# Side-chain chemistry of a minibinder against a PilZ domain-containing protein

An exposed β-strand poses a double chemical problem for a binder: its backbone needs precisely placed hydrogen-bond partners, while its mixed nonpolar and charged side chains need compatible neighbours. The target here, a PilZ domain-containing protein from a Pseudomonadota bacterium, presents such a strand between a sheet face and a helical region. All structures and binding outcomes below are computed estimates that await experimental testing.

Target sequence: MSVENKRGSDRKDTLNLLDYVVIDEHGTKKERAMARTLNVSEKGILVETHIRFEKGQELLITIGLKNELFEVRGRVAHTEDCGLEAFCSGVEFFEVKPDELIILRKFLEAFNKQQQERQSSD

Starting 66-residue minibinder: SIKKFKIKDITLSKIKDSKKDEYTATFILEDEKGNIIEKKFLYDQGPGPYFKTKDAFLKAFPFPDQ

Predicted structure:
Amino acid sequence: MSVENKRGSDRKDTLNLLDYVVIDEHGTKKERAMARTLNVSEKGILVETHIRFEKGQELLITIGLKNELFEVRGRVAHTEDCGLEAFCSGVEFFEVKPDELIILRKFLEAFNKQQQERQSSD
Amino acid sequence: SIKKFKIKDITLSKIKDSKKDEYTATFILEDEKGNIIEKKFLYDQGPGPYFKTKDAFLKAFPFPDQ
């Protein structure tokens, strides 16, 4: 039996570790940190961080799923306080080419299956 | 743009001269053309206490060891 008894709070969001690099308007890499992935869709990713992003900031995001890593570019669409010293930001993907969209959709299928399998094993 | 990599190995190394117990995670990756690429995750605001040991790091990264 898996250790996913806490399916609704913290376990499933921490299984997809995220690294981000903040890229400024000059293309300079500024801040790097790890974050938690709260959810993922074809349009973007919702992340929880200990630093506050601002709308319009560009991020280079690396997401892990199983034995694969996916690297995407996104732009902060909104940011909210979402806990004690935590900020939740919606990051929209951009510059996704048609063949890259196929990769993203397969990633989303695997991500959703992983979440279903954890819930079913409860 | 989106790039995909297969994870071939993960190595965790302690940062020698850090004032904190901080670690670098080195990923050995294979791209879609079969090239082997090394990627390091080094964080200024830290992986935190989750990376004090190799086991803690591997638990924080839910990649299968196989």

In the starting model, the binder's first strand pairs with target residues Asn67 to Glu71, while its second and third strands cover target Leu69 and the nearby sheet. Each variant is built on, and compared with, the best design so far, called the incumbent.

## K3G

As a result of K3G, predicted affinity decreases sharply. Lys3, in the binder's first strand, forms a backbone hydrogen bond with target Glu71, whereas the variant cannot be placed reliably on the target. Glycine retains the necessary backbone atoms, but it is flexible and a poor strand former, so it may loosen the segment that must pair with the target.

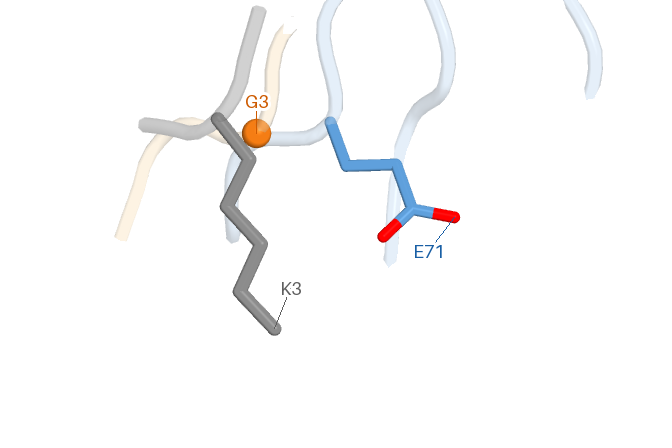
K3G beside target Glu71, with the old side chain in gray, the new one in orange and target residues in blue. Each close-up shows one of several predicted models, with close polar atoms joined by dashes; the description keeps to bonds found in a majority of the models.

## F51L

The F51L variant's predicted engagement with the target remains about steady. Binder Phe51 lies in a loop against target Met34, and leucine rests on target Leu17 instead. One hydrophobic contact replaces another, suggesting that an aromatic ring is not required here. The mutation is not kept.

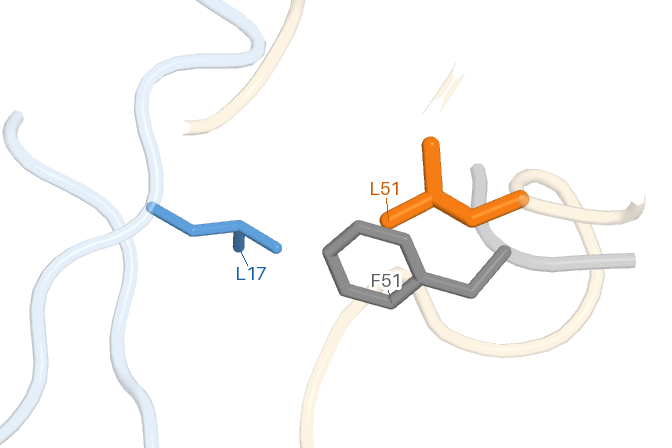
F51L near target Leu17, with the old binder superposed on the new pose.

## I2L+F51V+F61E

On the modelling, I2L+F51V+F61E is a loss for binding. In the incumbent, binder Ile2 nestles among target Val72, Val96, Glu100 and Leu104, Phe51 meets target Met34, and the helical Phe61 meets target Leu17. The variant has no dependable docking geometry. Putting a carboxylate beside a leucine could be costly, as could reshaping the other nonpolar side chains, but the effects cannot be separated.

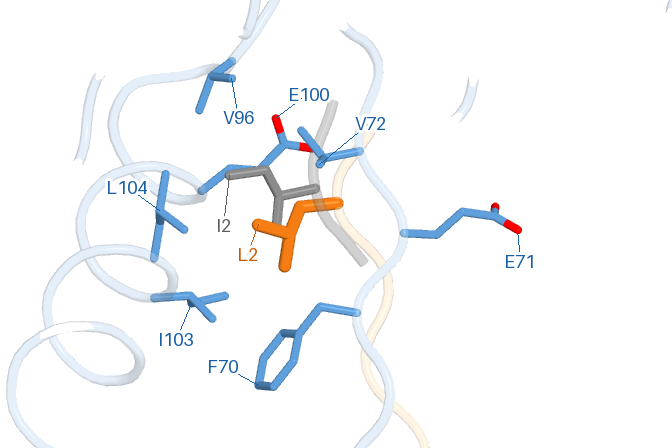
I2L among target Phe70, Val72, Val96, Glu100, Ile103 and Leu104.

## F5W

Carrying F5W, the binder is essentially unchanged in predicted binding. Phe5, in the first strand, both hydrogen-bonds through its backbone to target Leu69 and lies against that side chain. Tryptophan preserves these interactions and also reaches target Glu71. The larger ring evidently fits but brings no clear benefit, so Phe5 stays.

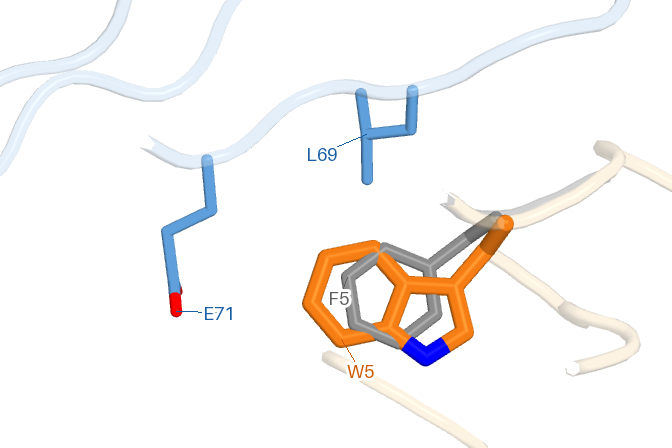
F5W beside target Leu69 and Glu71.

## I2H+K39I+L42W

The I2H+K39I+L42W mutant is expected to bind far less avidly than the incumbent. Histidine introduces polarity into the largely nonpolar niche of binder Ile2. In the third strand, isoleucine cannot reproduce the salt bridge from Lys39 to target Glu71, and tryptophan adds bulk where Leu42 only grazes target Arg32. No credible complex emerges, and any of these changes could contribute.

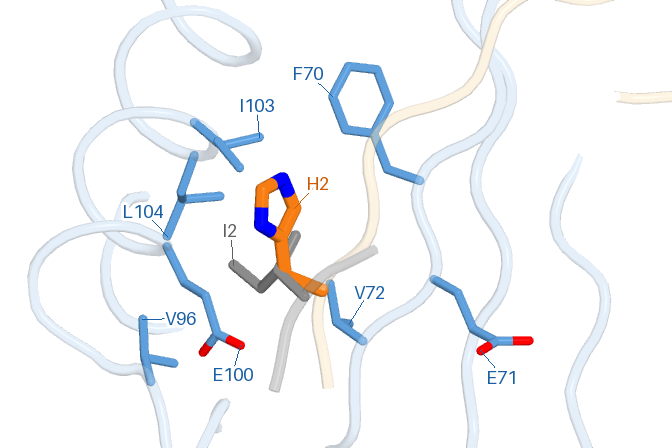
I2H near target Phe70, Val72, Val96, Glu100 and Leu104, with the variant superposed on the earlier design's pose.

## P62K

For P62K against the incumbent, the computed outcome is positive for binding. Pro62, in the binder's C-terminal loop, brushes target Thr14, Leu15 and Asn16, while lysine makes only glancing contact with target Lys66. Elsewhere, binder Ile2, Lys4 and Phe61 lose their respective contacts with target Val96, Ile103 and Leu17.

These contacts do not explain the gain. One possibility is that removing proline's ring lets the loop adopt a more suitable conformation. P62K becomes the incumbent.

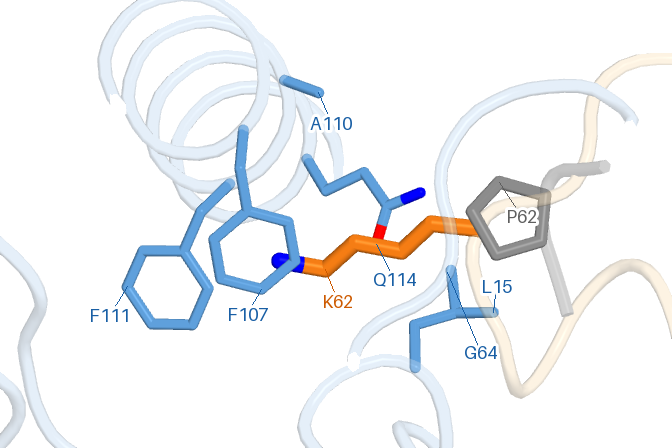
P62K near target Leu15, Gly64, Phe107, Ala110, Phe111 and Gln114, with the old binder superposed on the new pose.

## I7F

With I7F, modelled affinity decreases. Ile7, in the first strand, lies against target Asn67, Glu68 and Leu69. Phenylalanine keeps the backbone hydrogen bond to Asn67 but packs against that residue alone, and the binder shifts.

Binder Phe5 loses its packing on target Leu69 and Phe41 leaves target Thr62, although binder Phe27 and Phe61 gain contacts around target Leu17. The compact, β-branched isoleucine appears to fit this end of the paired strands better than a rigid ring.

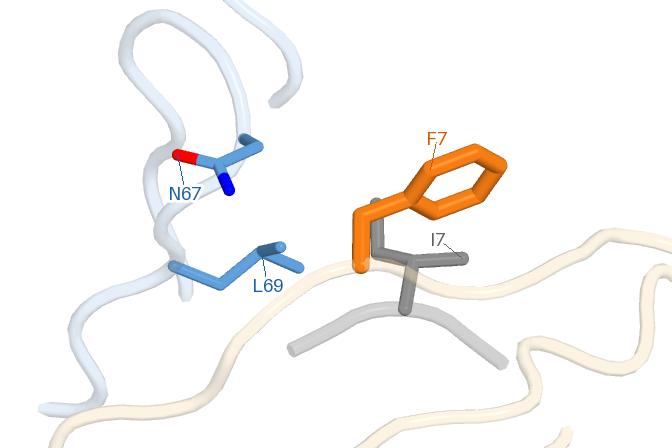
I7F beside target Asn67 and Leu69, with the old binder superposed on the new pose.

## L42E

The L42E variant's computed engagement with the target stays about level. Leu42, in the third strand, now only skims target Met34, and glutamate finds no lasting partner. The pose shifts, bringing binder Ser1, Ile2 and Phe61 to target Glu100, Val96 and Leu17, respectively, with no net advantage. Position 42 seems peripheral enough to tolerate a charge, and the incumbent stands.

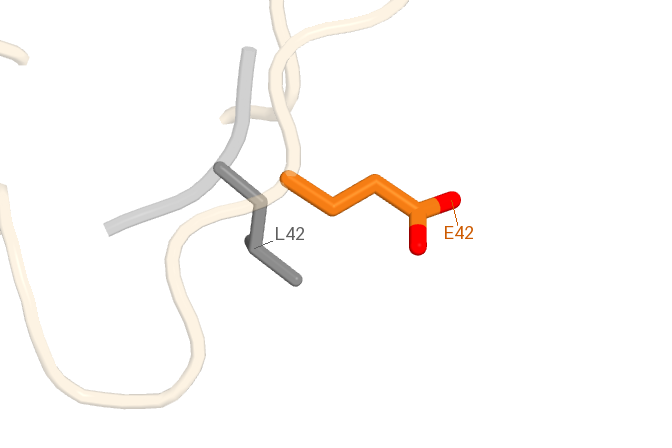
L42E with the old binder superposed on the new pose, and no target residue close enough to draw.

## I2A

Judged by the predictions, I2A is a loss for binding. Binder Ile2 contacts target Val72, Glu100 and Leu104, where strand meets helix. Alanine retains the backbone hydrogen bond to Glu100 and touches Phe70, Val72 and Glu100, but no longer reaches Leu104. This single mutation suggests that the side chain matters in its own right, probably by filling nonpolar space that a methyl group leaves open.

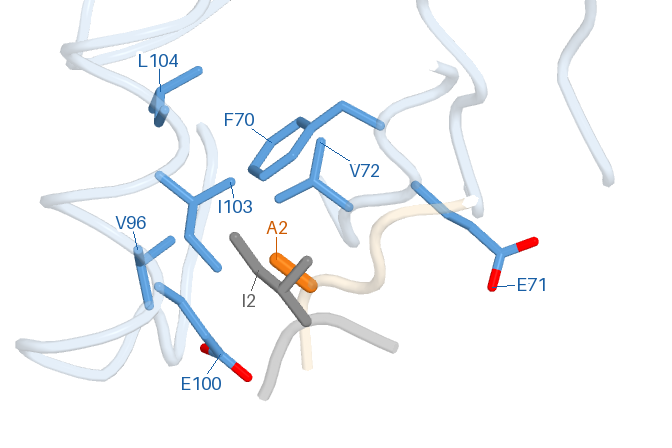
I2A among target Phe70, Val72, Val96, Glu100, Ile103 and Leu104.

## F41K

Carrying F41K, the binder is predicted to bind much as the incumbent does. Phe41, in the third strand, covers target Asp19, Thr62 and Leu69. Lysine gives up Leu69 but forms a salt bridge with Asp19 and a hydrogen bond with Thr62. Binder Tyr43 also hydrogen-bonds to Asp19, and binder Lys4 regains target Ile103, while binder Phe63 leaves target Lys66.

On this mixed surface, polar pairing seems to compensate for lost hydrophobic cover without surpassing it. Phe41 is retained.

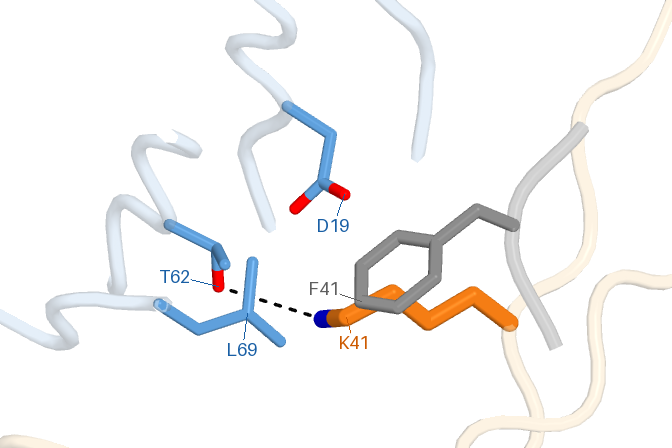
F41K beside target Asp19, Thr62 and Leu69.

## P47E

The P47E mutant should, by computation, bind more avidly than the incumbent. Neither proline nor glutamate at this binder loop position makes a persistent target contact. Elsewhere, binder Lys4 gains target Ile103 and binder Phe63 loses target Lys66, but both changes also accompany the neutral F41K, so the contacts leave the improvement unexplained. Loop flexibility or longer-range electrostatics may contribute. P47E joins P62K in the incumbent.

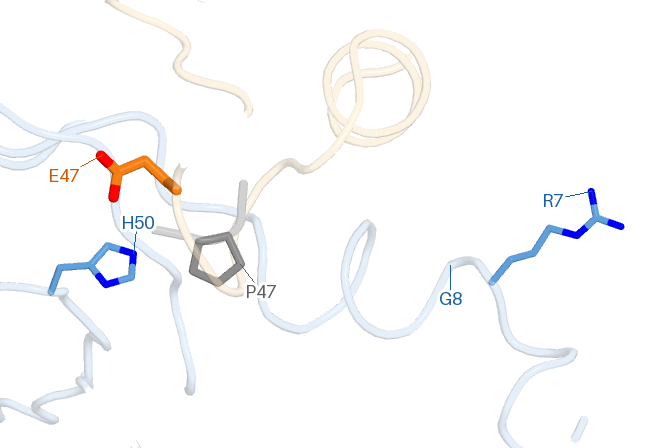
P47E with target Arg7, Gly8 and His50.

## F5L+Y43M+Y50I

The computed effect of F5L+Y43M+Y50I is negative for binding. Binder Leu5 keeps the backbone bond to target Leu69 but loses the packing that phenylalanine provides. Met43 preserves the contact of Tyr43 with target Met34, whereas Ile50 abandons the loop contacts of Tyr50 with target Ala35 and Arg36.

Binder Phe57 also leaves Met34, while binder Lys40 gains a backbone hydrogen bond to target Arg32. Reduced aromatic coverage is a plausible cause, though no single mutation can be blamed.

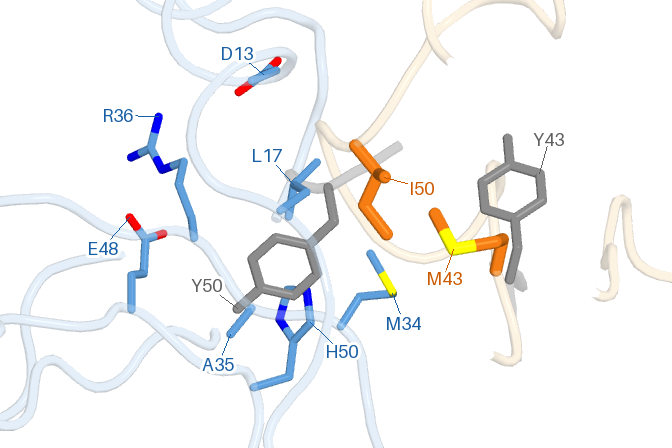
Y50I and Y43M near target Leu17, Met34, Ala35, Arg36, Glu48 and His50.

## K40F

As a result of K40F, predicted affinity falls. Lys40, in the third strand, has no stable target contact in the incumbent. The variant gains a backbone hydrogen bond from this position to target Arg32, but the ring finds nothing to pack against, and binder Lys4 loses target Ile103. An exposed hydrophobic group may suit this position poorly, and an added hydrogen bond does not guarantee a better model.

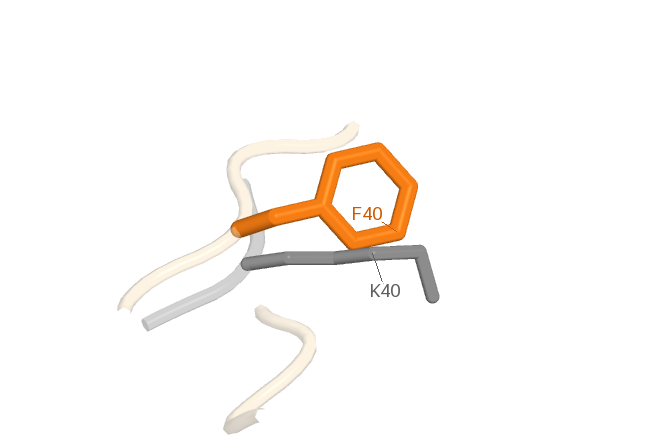
K40F, with no target residue close enough to draw.

## F63L

The F63L variant's modelled engagement with the target remains steady. In this incumbent, neither phenylalanine nor leucine at position 63 of the C-terminal loop contacts the target consistently, which may explain the indifference. Binder Phe51 gains a contact with target Leu17 without a clear benefit, and the mutation is not adopted here.

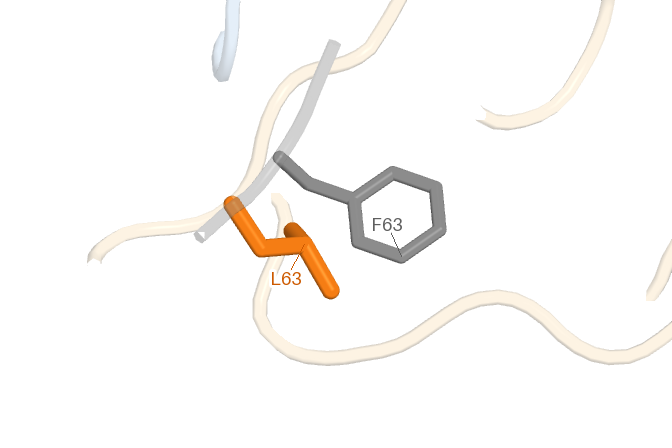
F63L, with no target residue near enough to be shown.

## S13E+I37V+K62V

By the computed comparison, S13E+I37V+K62V is a gain for binding. Positions 13 and 37, in the binder's first and third strands, lack sustained target contacts before and after. Lys62 is by now also unengaged, whereas Val62 settles against target Gly64, Leu65 and Lys66.

The pose shifts. Binder Ala60 forms a backbone hydrogen bond with target Leu17, binder Phe51 packs against the same leucine, and binder Ile2 reaches target Phe70. Binder Ser1 loses backbone bonds to target Arg73 and Phe94, and binder Lys4 leaves target Ile103.

A small nonpolar valine plausibly helps seat the C-terminal loop, but its contribution is not isolated. All three mutations enter the incumbent.

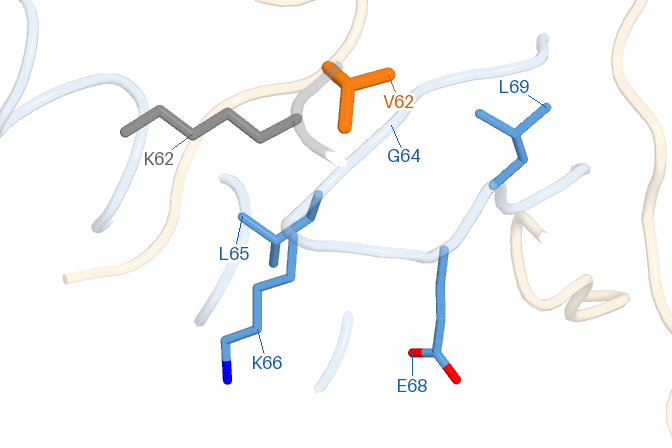
K62V near target Gly64, Leu65, Lys66, Glu68 and Leu69, with the old binder superposed on the new pose.

## F5Y

Carrying F5Y, the binder is impaired in predicted binding relative to the incumbent. Binder Phe5 now lies against both target Leu69 and Glu71. Tyrosine keeps only the backbone bond to Leu69, and binder Phe51 loses target Leu15. Since the larger tryptophan is tolerated in the starting design, size alone is an unlikely explanation. The hydroxyl may instead be hard to accommodate, displacing the ring.

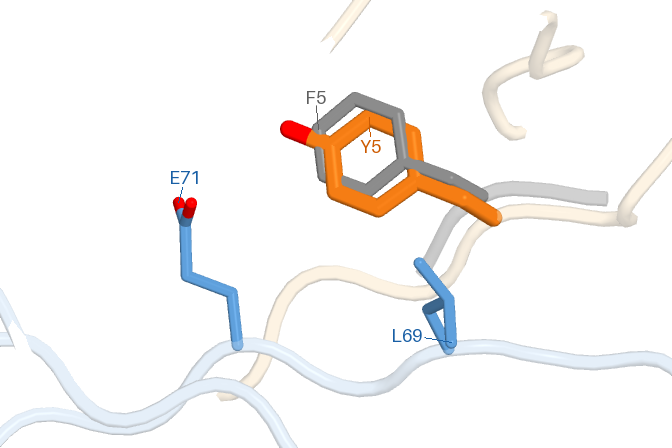
F5Y beside target Leu69 and Glu71.

## Q66N

The Q66N mutant is expected to bind about as well as the incumbent. Gln66, the binder's last residue, has no settled contact, and the shorter asparagine only brushes target Ala110 and Lys113. Exchanging similar amides at a probably mobile chain end seems to matter little, so Gln66 stays.

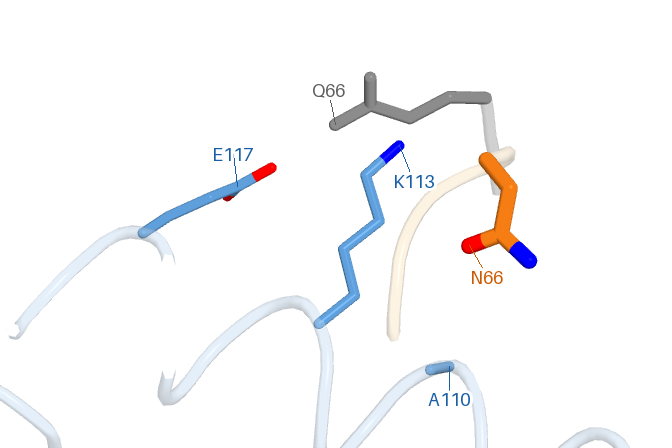
Q66N near target Ala110, Lys113 and Glu117.

## F63L

For F63L against the present incumbent, the computed outcome is positive for binding. Binder Phe63 now contacts target Asn16 and the helical Phe107, Ala110 and Phe111, with backbone hydrogen bonds to target Gly64 and Lys66. Leucine keeps all of these except the Asn16 contact, and binder Phe41 gains target Met34.

The same mutation is neutral when this residue is disengaged. With the loop seated, the smaller, more flexible leucine may fit better against the target's aromatic rings. F63L is carried forward.

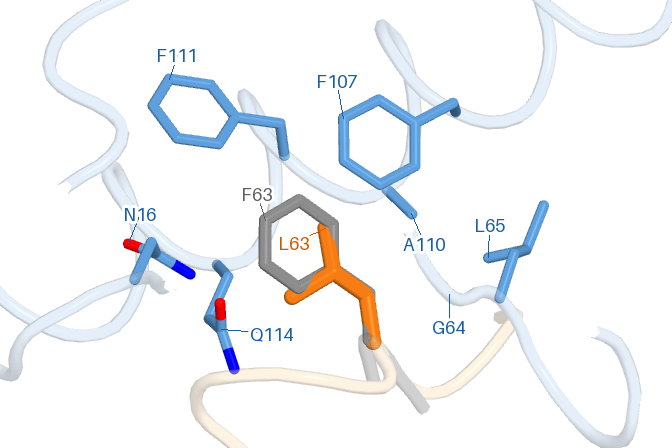
F63L among target Asn16, Gly64, Leu65, Phe107, Ala110, Phe111 and Gln114.

## K40E+Y50K+D65E

With K40E+Y50K+D65E, predicted affinity holds. Binder position 40 now has a backbone hydrogen bond to target Arg32, which survives the charge reversal. Loop position 50 stays clear of the target as either tyrosine or lysine, and Glu65 lies against target Lys66 just as Asp65 does. The preserved contacts fit the flat result, although opposing effects could cancel. The incumbent is unchanged.

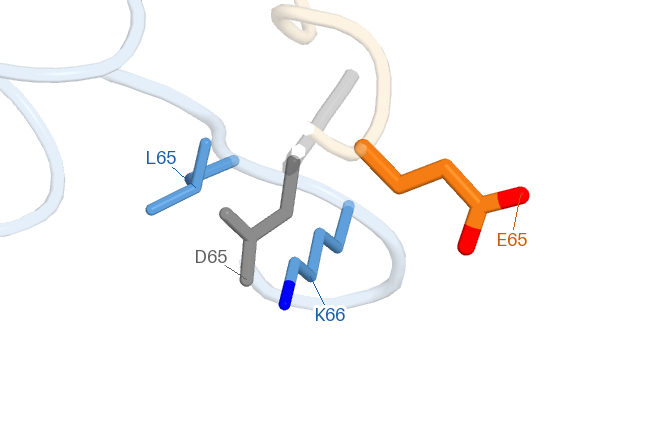
D65E beside target Leu65 and Lys66.

## The final design

The best design carries S13E+I37V+P47E+P62V+F63L, with position 62 reached by way of lysine. Its predicted binding is far better than that of the starting design, and its interface is modelled with confidence.

Final sequence: SIKKFKIKDITLEKIKDSKKDEYTATFILEDEKGNIVEKKFLYDQGEGPYFKTKDAFLKAFVLPDQ

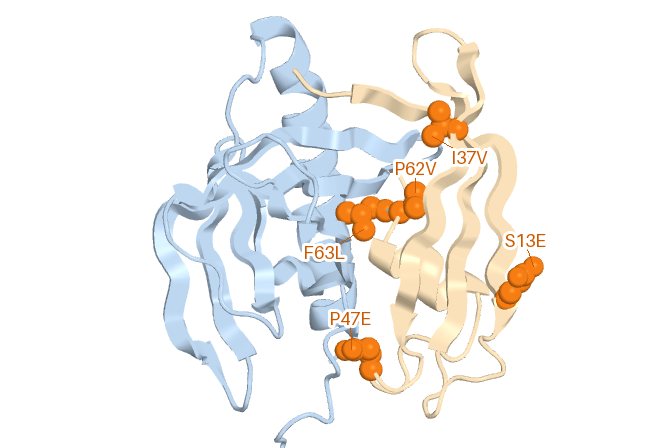
The final complex, with the target in pale blue, the binder in pale orange and side chains that differ from the start as orange spheres.

## What this target wants from a binder

The predictions favor a well-ordered strand that pairs binder positions 3, 5 and 7 with target Glu71, Leu69 and Asn67. They favor isoleucine at position 2, reaching target Leu104, phenylalanine or tryptophan at position 5, and compact isoleucine at position 7. Binder Phe27, Leu29 and Phe41 complete the cover over Leu69, although position 41 also accepts a lysine that pairs with target Asp19. The salt bridge from binder Lys39 to Glu71 is present in the final model but is never tested alone.

The best models also seat the binder's C-terminal segment. Binder Phe57 and Phe61 cover target Leu17 and Met34, Val62 rests on target Gly64 and Leu65, and Leu63 meets target Phe107, Ala110 and Phe111, with backbone hydrogen bonds securing the segment. Glutamate is preferred to proline at position 47, for reasons the contacts do not reveal.

The predictions disfavor glycine at position 3, alanine at 2, tyrosine at 5, and phenylalanine at 7 or 40. Peripheral positions such as 42 and 66 appear more forgiving, but position 63 shows that such tolerance depends on the pose and deserves retesting once the binder shifts.